A nanobody against a Sulfurimonas plasmid stabilization protein: a walk through one design run

The surface of the target that this binder covered was a mostly helical patch with greasy aromatic side chains at its center and charged residues around them. A nearby strand supplied a second, smaller edge. The target was the plasmid stabilization system protein from Sulfurimonas, possibly just one domain of it, and the binder was a nanobody, a single antibody domain that reaches its partner mainly through three loops, CDR1 to CDR3. The structures and the verdicts on binding were all computed; no experiment stands behind any of them.

Target sequence: MRIVRSKKYTTSLQEIMKFISFDSKNRALGFRNQLDKQISNIVNMPYKCRKSIYFDDEDIRDLIYKGYTIVYKVDEEKSTITIAGIKKYKAEL

Starting nanobody: QVQLVESGGGLVQAGGSLRLSCAASGRTDGIVVMGWFRQAPGKERESVAAILLSLGILHYADSVKGRFTISRDNSKNTVYLQMNSLKPEDTAVYYCAALANIDDDDGDGELYWGQGTQVTVSS

Structure prediction before any mutation:
């Protein structure tokens, strides 16, 4: 299976990277590197992550990393995993 | 391009409160992040608080968590820093900062600074 990153994901990630780098460029690079490693590992067990809480579809899954949710869809017919977006839980207050 | 004007600094006793304001003007539609840094005498400038404007994500330095709150007013291109339970260790020049995508999408954006406002906390 191959991984495809959507424009929505890429655009949101760029904004998040800028936000983290505002405080620390090294922390932003570490965040991206570890996130890319987590994403690349999805192909080993595409359904290991929980069913997405945002969609009623068994093929849409949520990868949780550092308080962010990465939403992806498994397309077995095309042998493709699409990284659809990245979100942060808007906590409390 | 982007101009930042801080206000609200001053002298306050320990345990007191201050509210800093930072008004942005110029090419404000490209601003991605706004926040506050501070620099005490003999120390390096350090991050205090920040907000990612598009997603509303907040960050605070550990030393100010629970005491300081960053907020924004979209209608005025203004961010605020509410500083409560102030300590002498909070004494510093406070700088507003903004990261903006003015010219292109290739780079990390440009960082703009205010002139700074002095905060002095006495015991």
């Amino acid at each position: 299976m191959r991984i495809v990153r959507s424009k929505k994901y890429t655009t949101s990630l760029q904004e998040i990277m800028k936000f983290i780098s505002f405080d620390s460029k090294n922390r932003a690079l570490g965040f991206r590197n570890q996130l890319d490693k987590q994403i690349s590992n999805i192909v080993n067990m595409p359904y290991k992550c929980r069913k997405s809480i945002y969609f009623d579809d068994e093929d849409i899954r949520d990868l949780i990393y550092k308080g962010y949710t990465i939403v992806y869809k498994v397309d077995e017919e095309k042998s493709t995993i699409t990284i659809a977006g990245i979100k942060k839980y808007k906590a409390e207050l | 391009q982007v101009q930042l004007v801080e206000s609200g600094g001053g002298l306050v006793q320990a345990g007191g409160s201050l509210r800093l304001s930072c008004a942005a003007s110029g090419r404000t539609d490209g601003i991605v992040v706004m926040g506050w840094f501070r620099q005490a005498p003999g120390k390096e400038r350090e991050s205090v608080a920040a907000i990612l404007l598009s997603l509303g994500i907040l960050h605070y330095a550990d030393s100010v968590k629970g005491r300081f709150t960053i907020s924004r007013d979209n209608s005025k291109n203004t961010v605020y820093l509410q500083m409560n339970s102030l300590k002498p260790e909070d004494t510093a020049v406070y700088y507003c900062a903004a990261l903006a995508n003015i010219d292109d999408d290739d780079g990390d954006g440009e960082l703009y600074w205010g002139q700074g406002t002095q905060v002095t906390v006495s015991s």

Residues are numbered sequentially along each chain, not by an antibody scheme. In the starting model, target residues F19 and F22 formed the greasy center. Binder residues V33, A50, L52, I57, H59, A97, L99 and L111 lay against one or both of them, as did F37 from the framework. Around this core, binder S47 hydrogen-bonded to target D23, S54 to E15, and N101 to K18. Binder L55 covered target I16, and I57 also reached K88 on the strand.

Each mutant below was compared with the template, meaning the best design so far.

1. The first substitution was I51V, in CDR2. I51 sat at the edge of the interface, only grazing target F19. The I51V mutant's affinity was predicted to stay level with the template's, so the template was unchanged. V51 made the same light contact with F19. Valine is only slightly smaller than isoleucine and just as greasy, which probably explains why so little changed.

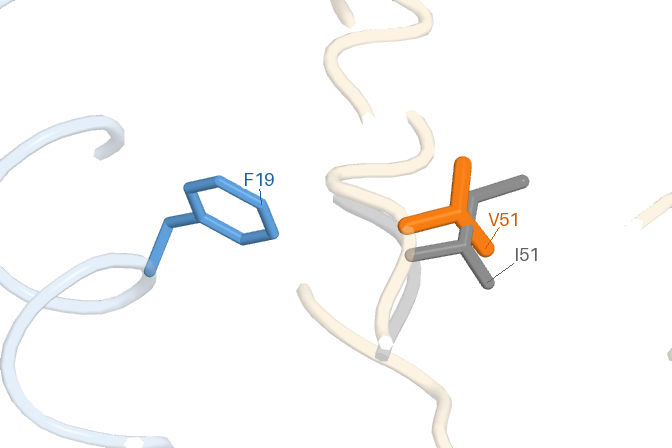
Close-up of I51V, with the old side chain in gray, the new one in orange and target residue F19 in blue. These views use one predicted model apiece and draw its polar contacts as dashes; the description keeps to bonds found in a majority of the models.

2. Next came G35R, in CDR1. G35 had no side chain and lay just within reach of target F22. With G35R introduced, the predicted affinity of the binder for the target fell, and the template kept its glycine. The model did not place the mutant reliably, so no new contacts could be read. A likely reason is size and charge: arginine is long and positive, and this spot beside a greasy residue had held no side chain at all.

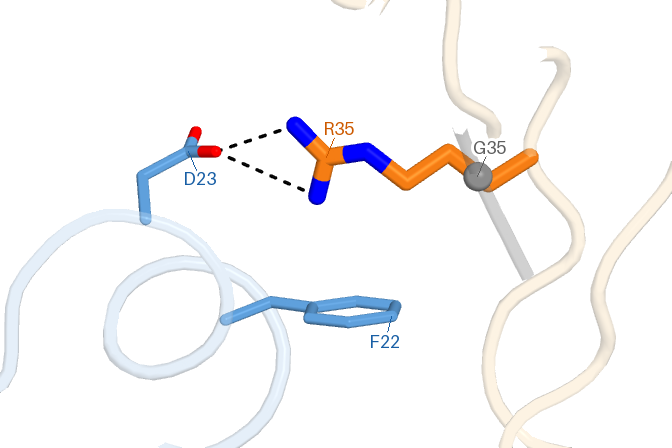
Close-up of G35R, with target residues F22 and D23 drawn.

3. L58A shortened a CDR2 side chain. L58 touched target F19 only lightly. As a result of L58A, some predicted affinity toward the target was lost, and L58 stayed. The mutant's binding pose was uncertain, so its contacts could not be compared. The slight contact with F19 hardly accounts for the drop; the loss of greasy bulk may have mattered in some way the contacts do not show.

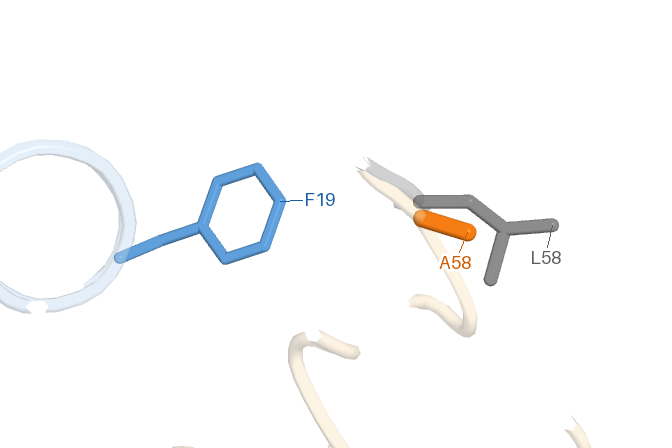
Close-up of L58A, with target residue F19 drawn.

4. D103P fell in CDR3, at the start of a run of four aspartates. D103 had no steady contact with the target. Scored computationally, the D103P mutant was judged beneficial, and it became the new template. P103 did not touch the target either, so direct contacts do not explain the gain. Proline is stiffer than aspartate and carries no charge, and either property might have helped the loop.

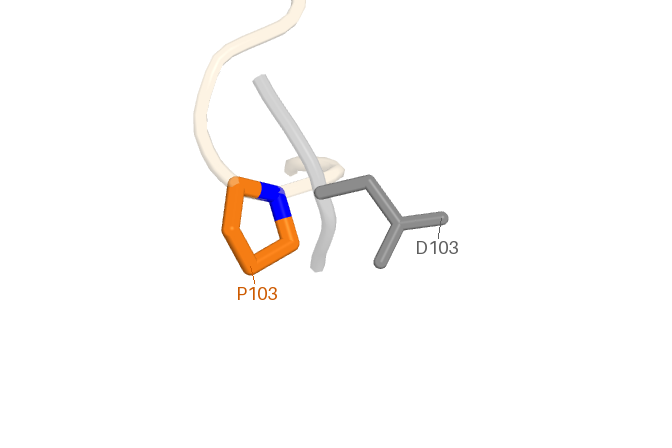
Close-up of D103P, where no target residue lies close enough to be drawn.

5. L52P changed a central CDR2 residue. L52 rested against target residues E15, I16 and F19, bridging the greasy center and its charged edge. The predicted effect of L52P on target engagement was a large reduction relative to the template, which therefore kept L52. No dependable pose emerged for the mutant. Proline is smaller and more rigid than leucine, so it probably could not fill the same space.

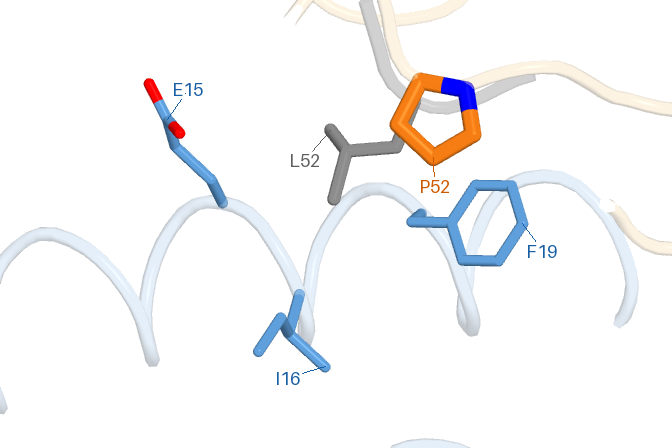
Close-up of L52P, with the mutant laid onto the earlier design's pose and target residues E15, I16 and F19 drawn.

6. S54T, also in CDR2, added a methyl group to a residue whose hydroxyl took part in a hydrogen bond with target E15. The S54T mutant's affinity was predicted to stay level with the template's, and S54 was retained. T54 kept the hydrogen bond and made additional side-chain contact with E15, while I57 lost its contact with target Y68. Threonine is still small and carries a hydroxyl, which probably explains the even result.

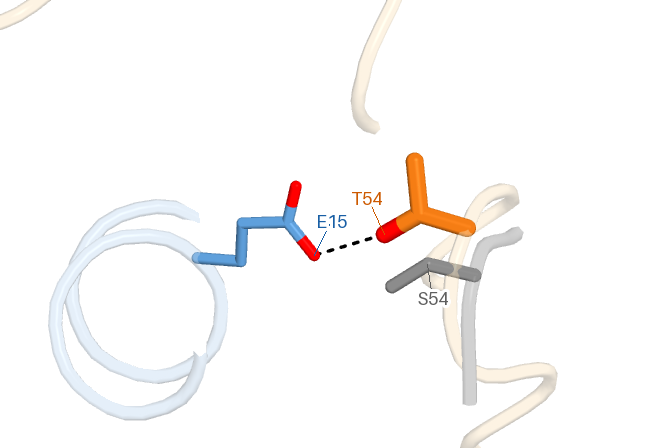
Close-up of S54T, with target residue E15 drawn.

7. S54N tried a different polar side chain at the same position, where S54 again bonded to target E15. With S54N introduced, the predicted affinity of the binder for the target held steady, and the template did not change. N54 preserved the hydrogen bond and also lay against E15. As with threonine, a modest polar side chain seems to have been enough to keep this link, and the added contact brought no visible benefit.

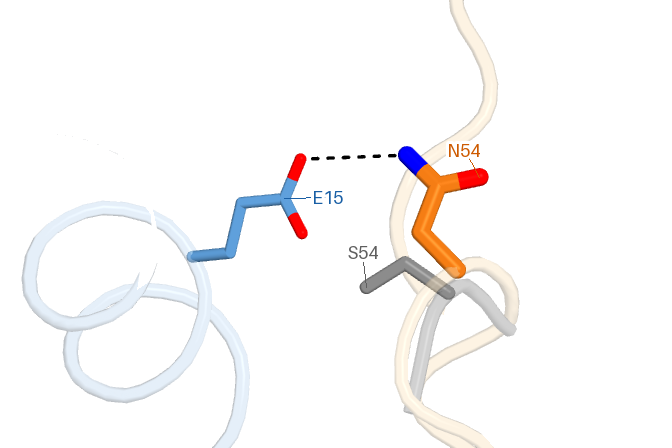
Close-up of S54N, with target residue E15 drawn.

8. A98V enlarged a small CDR3 residue that only brushed target F22. As a result of A98V, predicted affinity toward the target was neither gained nor lost, and A98 remained in the template. V98 touched F22 just as lightly, and I57 again lost its contact with target Y68. The added bulk was small and greasy, so it was probably tolerated without being put to use.

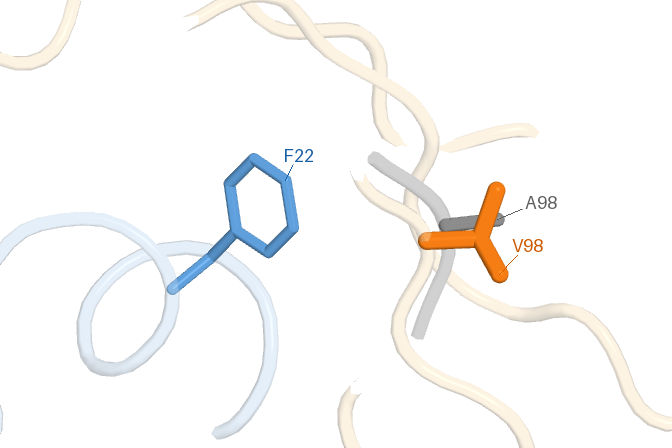
Close-up of A98V, with target residue F22 drawn.

9. V32N put a polar side chain into CDR1. V32 lay against target E15. Scored computationally, the V32N mutant was judged detrimental, and V32 was kept. N32 did form a hydrogen bond with E15, so the mutant gained a polar link and still lost ground. Perhaps the new bond did not repay the loss of valine's greasy surface. A new hydrogen bond in a model is no guarantee of a better interface.

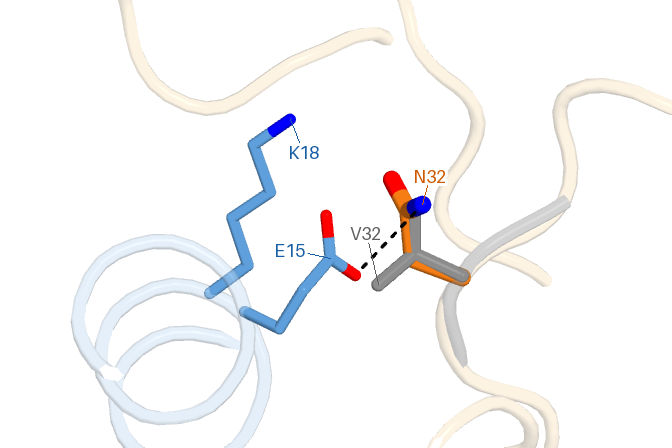
Close-up of V32N, with target residues E15 and K18 drawn.

10. S54M returned to the serine that hydrogen-bonded to target E15, this time with a long, greasy side chain. The predicted effect of S54M on target engagement was a large reduction relative to the template, so S54 stayed. The model gave no trustworthy pose. Methionine lacks the hydroxyl or amide that S54, T54 and N54 could each offer to E15, and losing that polar partner is the likeliest reason for the fall.

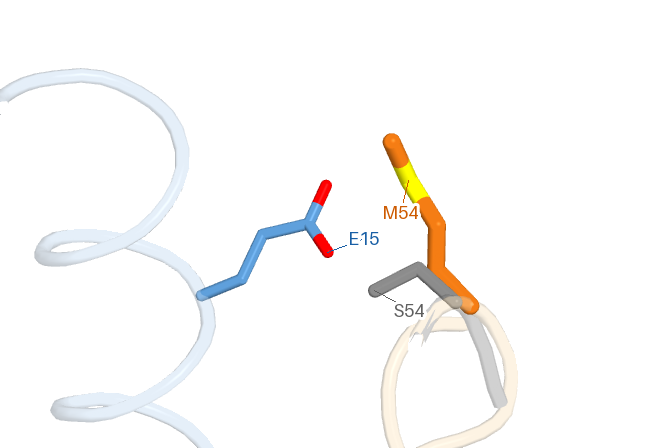
Close-up of S54M, with target residue E15 drawn.

11. A98Y placed a large aromatic ring where A98 had only skimmed target F22. The A98Y mutant's affinity was predicted to sink below the template's, and the alanine was kept. Y98 had no steady contact with the target. Elsewhere V33 gained contact with target K18, and A50 with F19, but these additions did not rescue the mutant. Tyrosine is far bulkier than alanine or valine, and was probably too large to sit well here.

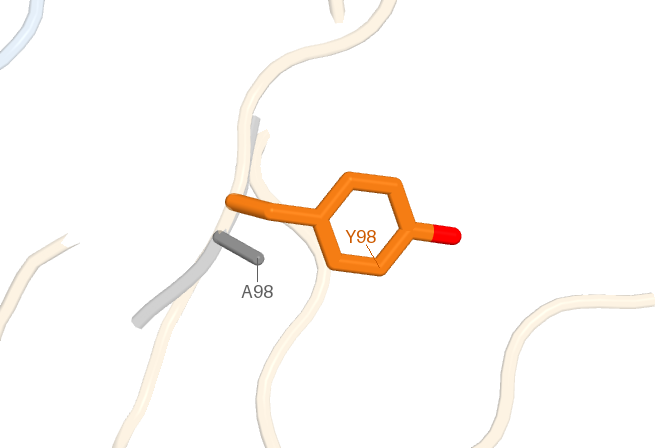
Close-up of A98Y, where no target residue lies close enough to be drawn.

12. L52I was a subtle exchange between two greasy side chains of equal size. L52 still covered target E15, I16 and F19. With L52I introduced, the predicted affinity of the binder for the target fell sharply, and the template held on to leucine. No reliable pose was available for the mutant. Since size and greasiness were preserved, the different branching of isoleucine is the likely problem, which suggests that shape matters at this position.

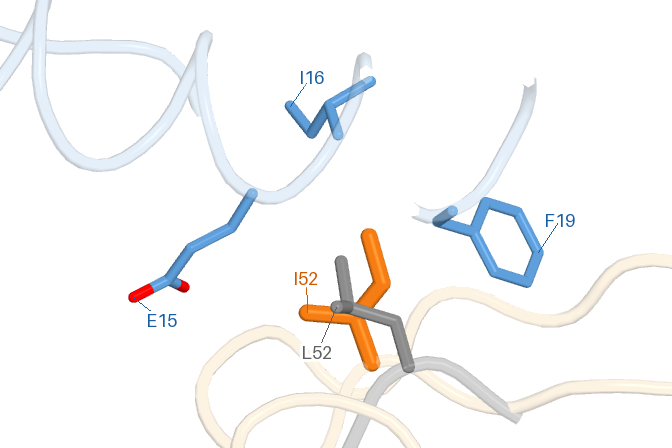
Close-up of L52I, with target residues E15, I16 and F19 drawn.

13. L52Y put an aromatic ring with a hydroxyl in place of the same leucine and its contacts with target E15, I16 and F19. As a result of L52Y, a large share of predicted affinity toward the target was lost, and L52 survived again. The pose was too uncertain to read. Tyrosine is bigger and more polar than leucine, so it probably did not fit the space that leucine filled.

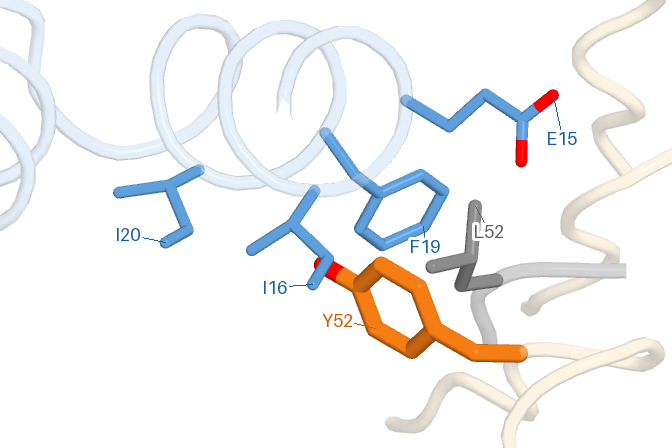
Close-up of L52Y, with target residues E15, I16, F19 and I20 drawn.

14. G107S added a small hydroxyl-bearing side chain in CDR3. G107 came only marginally close to target K18. Scored computationally, the G107S mutant was judged inconsequential, and the template was unchanged. S107 stayed equally marginal to K18, and I57 once more lost contact with target Y68. Serine is small, and with so little contact here before or after, there was probably not much to gain or lose.

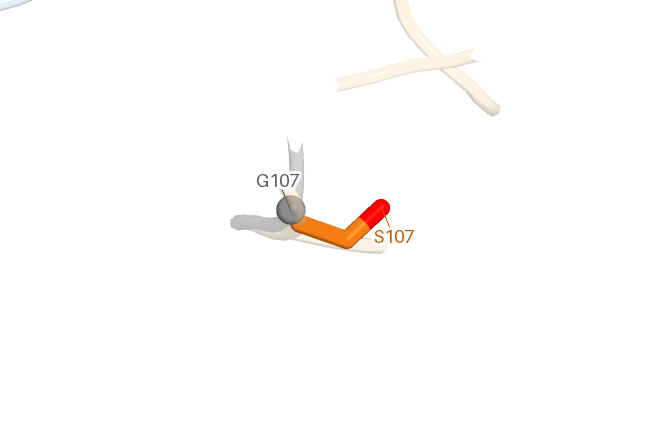
Close-up of G107S, where no target residue lies close enough to be drawn.

15. I57D exchanged a greasy CDR2 side chain for a negatively charged one. In the template of that moment, I57 lay against target F19, Y68 and K88. The predicted effect of I57D on target engagement was comparable to the template, which kept I57. D57 still touched F19 and K88, hydrogen-bonded to Y68 and formed a salt bridge with K88. The attraction between opposite charges probably made up for the lost greasy surface.

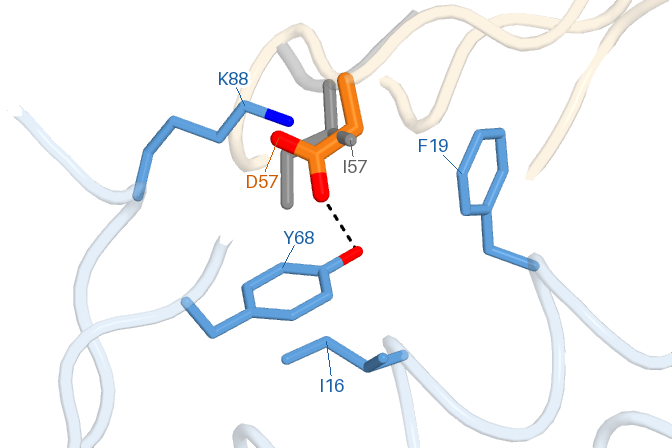
Close-up of I57D, with target residues I16, F19, Y68 and K88 drawn.

16. L52F tested a purely greasy aromatic ring in place of L52, which still rested on target E15, I16 and F19. The L52F mutant's affinity was predicted to sink far below the template's, so leucine stayed. Again no dependable pose was found. Phenylalanine is as greasy as leucine but larger and flat, so greasiness alone was evidently not enough; the likely fault is once more a poor match in shape.

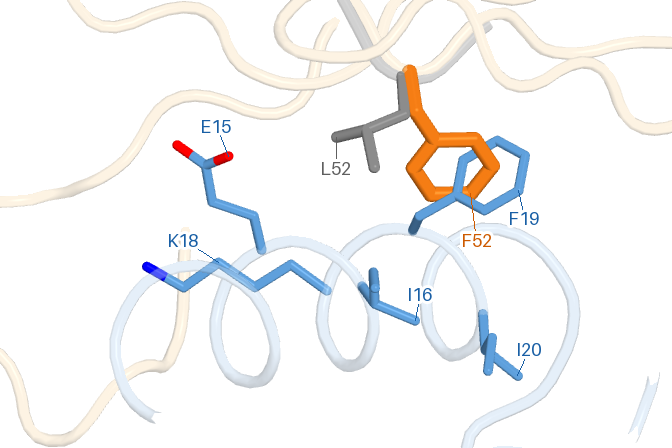
Close-up of L52F, with the mutant laid onto the earlier design's pose and target residues E15, I16, K18, F19 and I20 drawn.

17. L55M exchanged one greasy CDR2 side chain for a longer, more flexible one. L55 covered target I16. With L55M introduced, the predicted affinity of the binder for the target rose, and M55 joined P103 in the template. M55 kept the contact with I16, while I57 lost its contact with Y68. The contacts therefore do not show where the gain came from; methionine's flexibility may have let it settle better over the greasy surface.

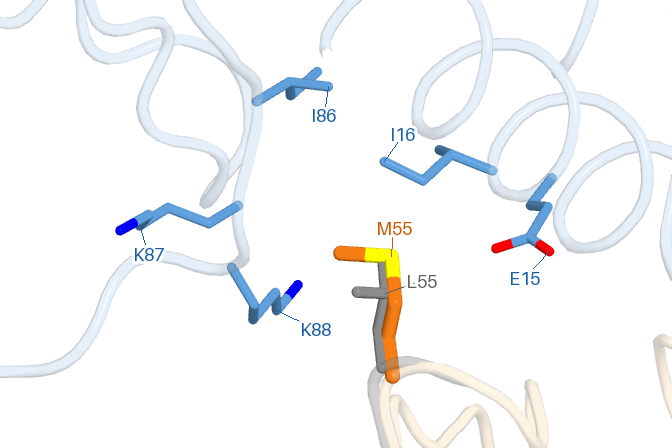
Close-up of L55M, with target residues E15, I16, I86, K87 and K88 drawn.

18. L99Y placed an aromatic ring with a hydroxyl in CDR3, where L99 lay against target K18 and F22. As a result of L99Y, predicted affinity toward the target was neither gained nor lost, and L99 was kept. Y99 held both contacts. Elsewhere, A50 gained F19 and M55 gained Y68 and K87, while S47 lost its hydrogen bond to D23. Tyrosine can cover a greasy ring much as leucine does, and the changes around it may have canceled out.

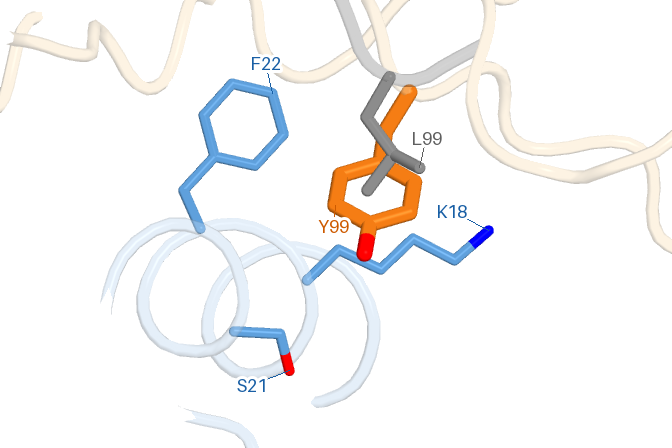
Close-up of L99Y, with target residues K18, S21 and F22 drawn.

19. I57V trimmed the CDR2 residue that now lay against target F19 and K88. Scored computationally, the I57V mutant was judged beneficial, and V57 entered the template. V57 touched F19 and K88 and regained Y68, and the backbone of the neighboring G56 formed a hydrogen bond with K88. Valine is slightly smaller than isoleucine, which may have let this stretch of the loop sit closer to the strand.

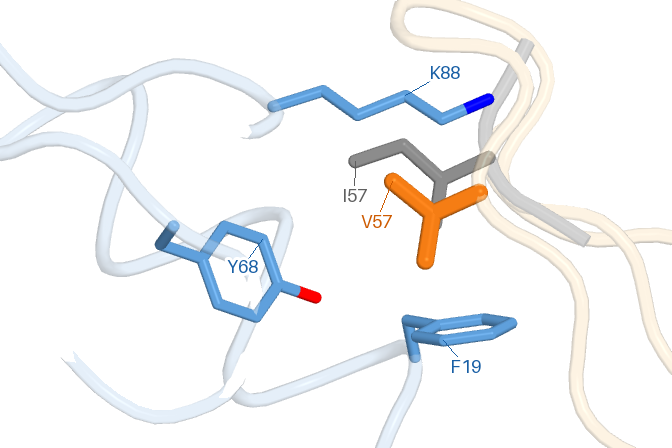
Close-up of I57V, with target residues F19, Y68 and K88 drawn.

That last mutant was the best design overall. It carried three substitutions, D103P, L55M and I57V, and its predicted affinity was far better than that of the starting nanobody.

Final nanobody: QVQLVESGGGLVQAGGSLRLSCAASGRTDGIVVMGWFRQAPGKERESVAAILLSMGVLHYADSVKGRFTISRDNSKNTVYLQMNSLKPEDTAVYYCAALANIPDDDGDGELYWGQGTQVTVSS

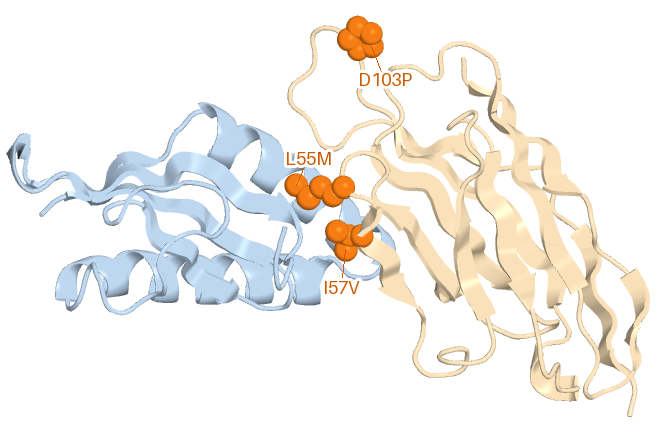
The whole final complex, with the target in pale blue, the binder in pale orange and the side chains that differ from the start as orange spheres.

What this target wants from a binder, as far as the predictions can say, is a greasy, closely shaped surface over F19 and F22 with polar partners at its rim. Binder position 52 was the most demanding. The predictions favor leucine there, against E15, I16 and F19; proline, isoleucine, tyrosine and phenylalanine all brought large losses, so even a close relative should be doubted.

At position 54, they favor a small or medium polar side chain that can hydrogen-bond to target E15. Serine, threonine and asparagine were equivalent, while methionine was much worse. At position 32, valine was preferred to asparagine, even though asparagine also bonded to E15.

Toward the strand, position 57 accepted more than one chemistry. Aspartate, paired with target K88, matched isoleucine in one template, and valine improved on isoleucine in a later one. Contact with Y68 came and went without tracking the outcome, so it is a poor guide by itself. Methionine was favored over leucine at position 55, next to I16.

In CDR3, position 99 can be leucine or tyrosine over K18 and F22. Position 98 should stay small: valine was tolerated, tyrosine was not. Proline at 103 helped without touching the target, a reminder that a loop residue can matter from a distance. Arginine at 35 and alanine at 58 are best avoided. The polar links from S47 and H59 to D23, and from N101 to K18, are present in the final model and reasonable to keep, but no substitution was tried at those three positions, so their importance remains open.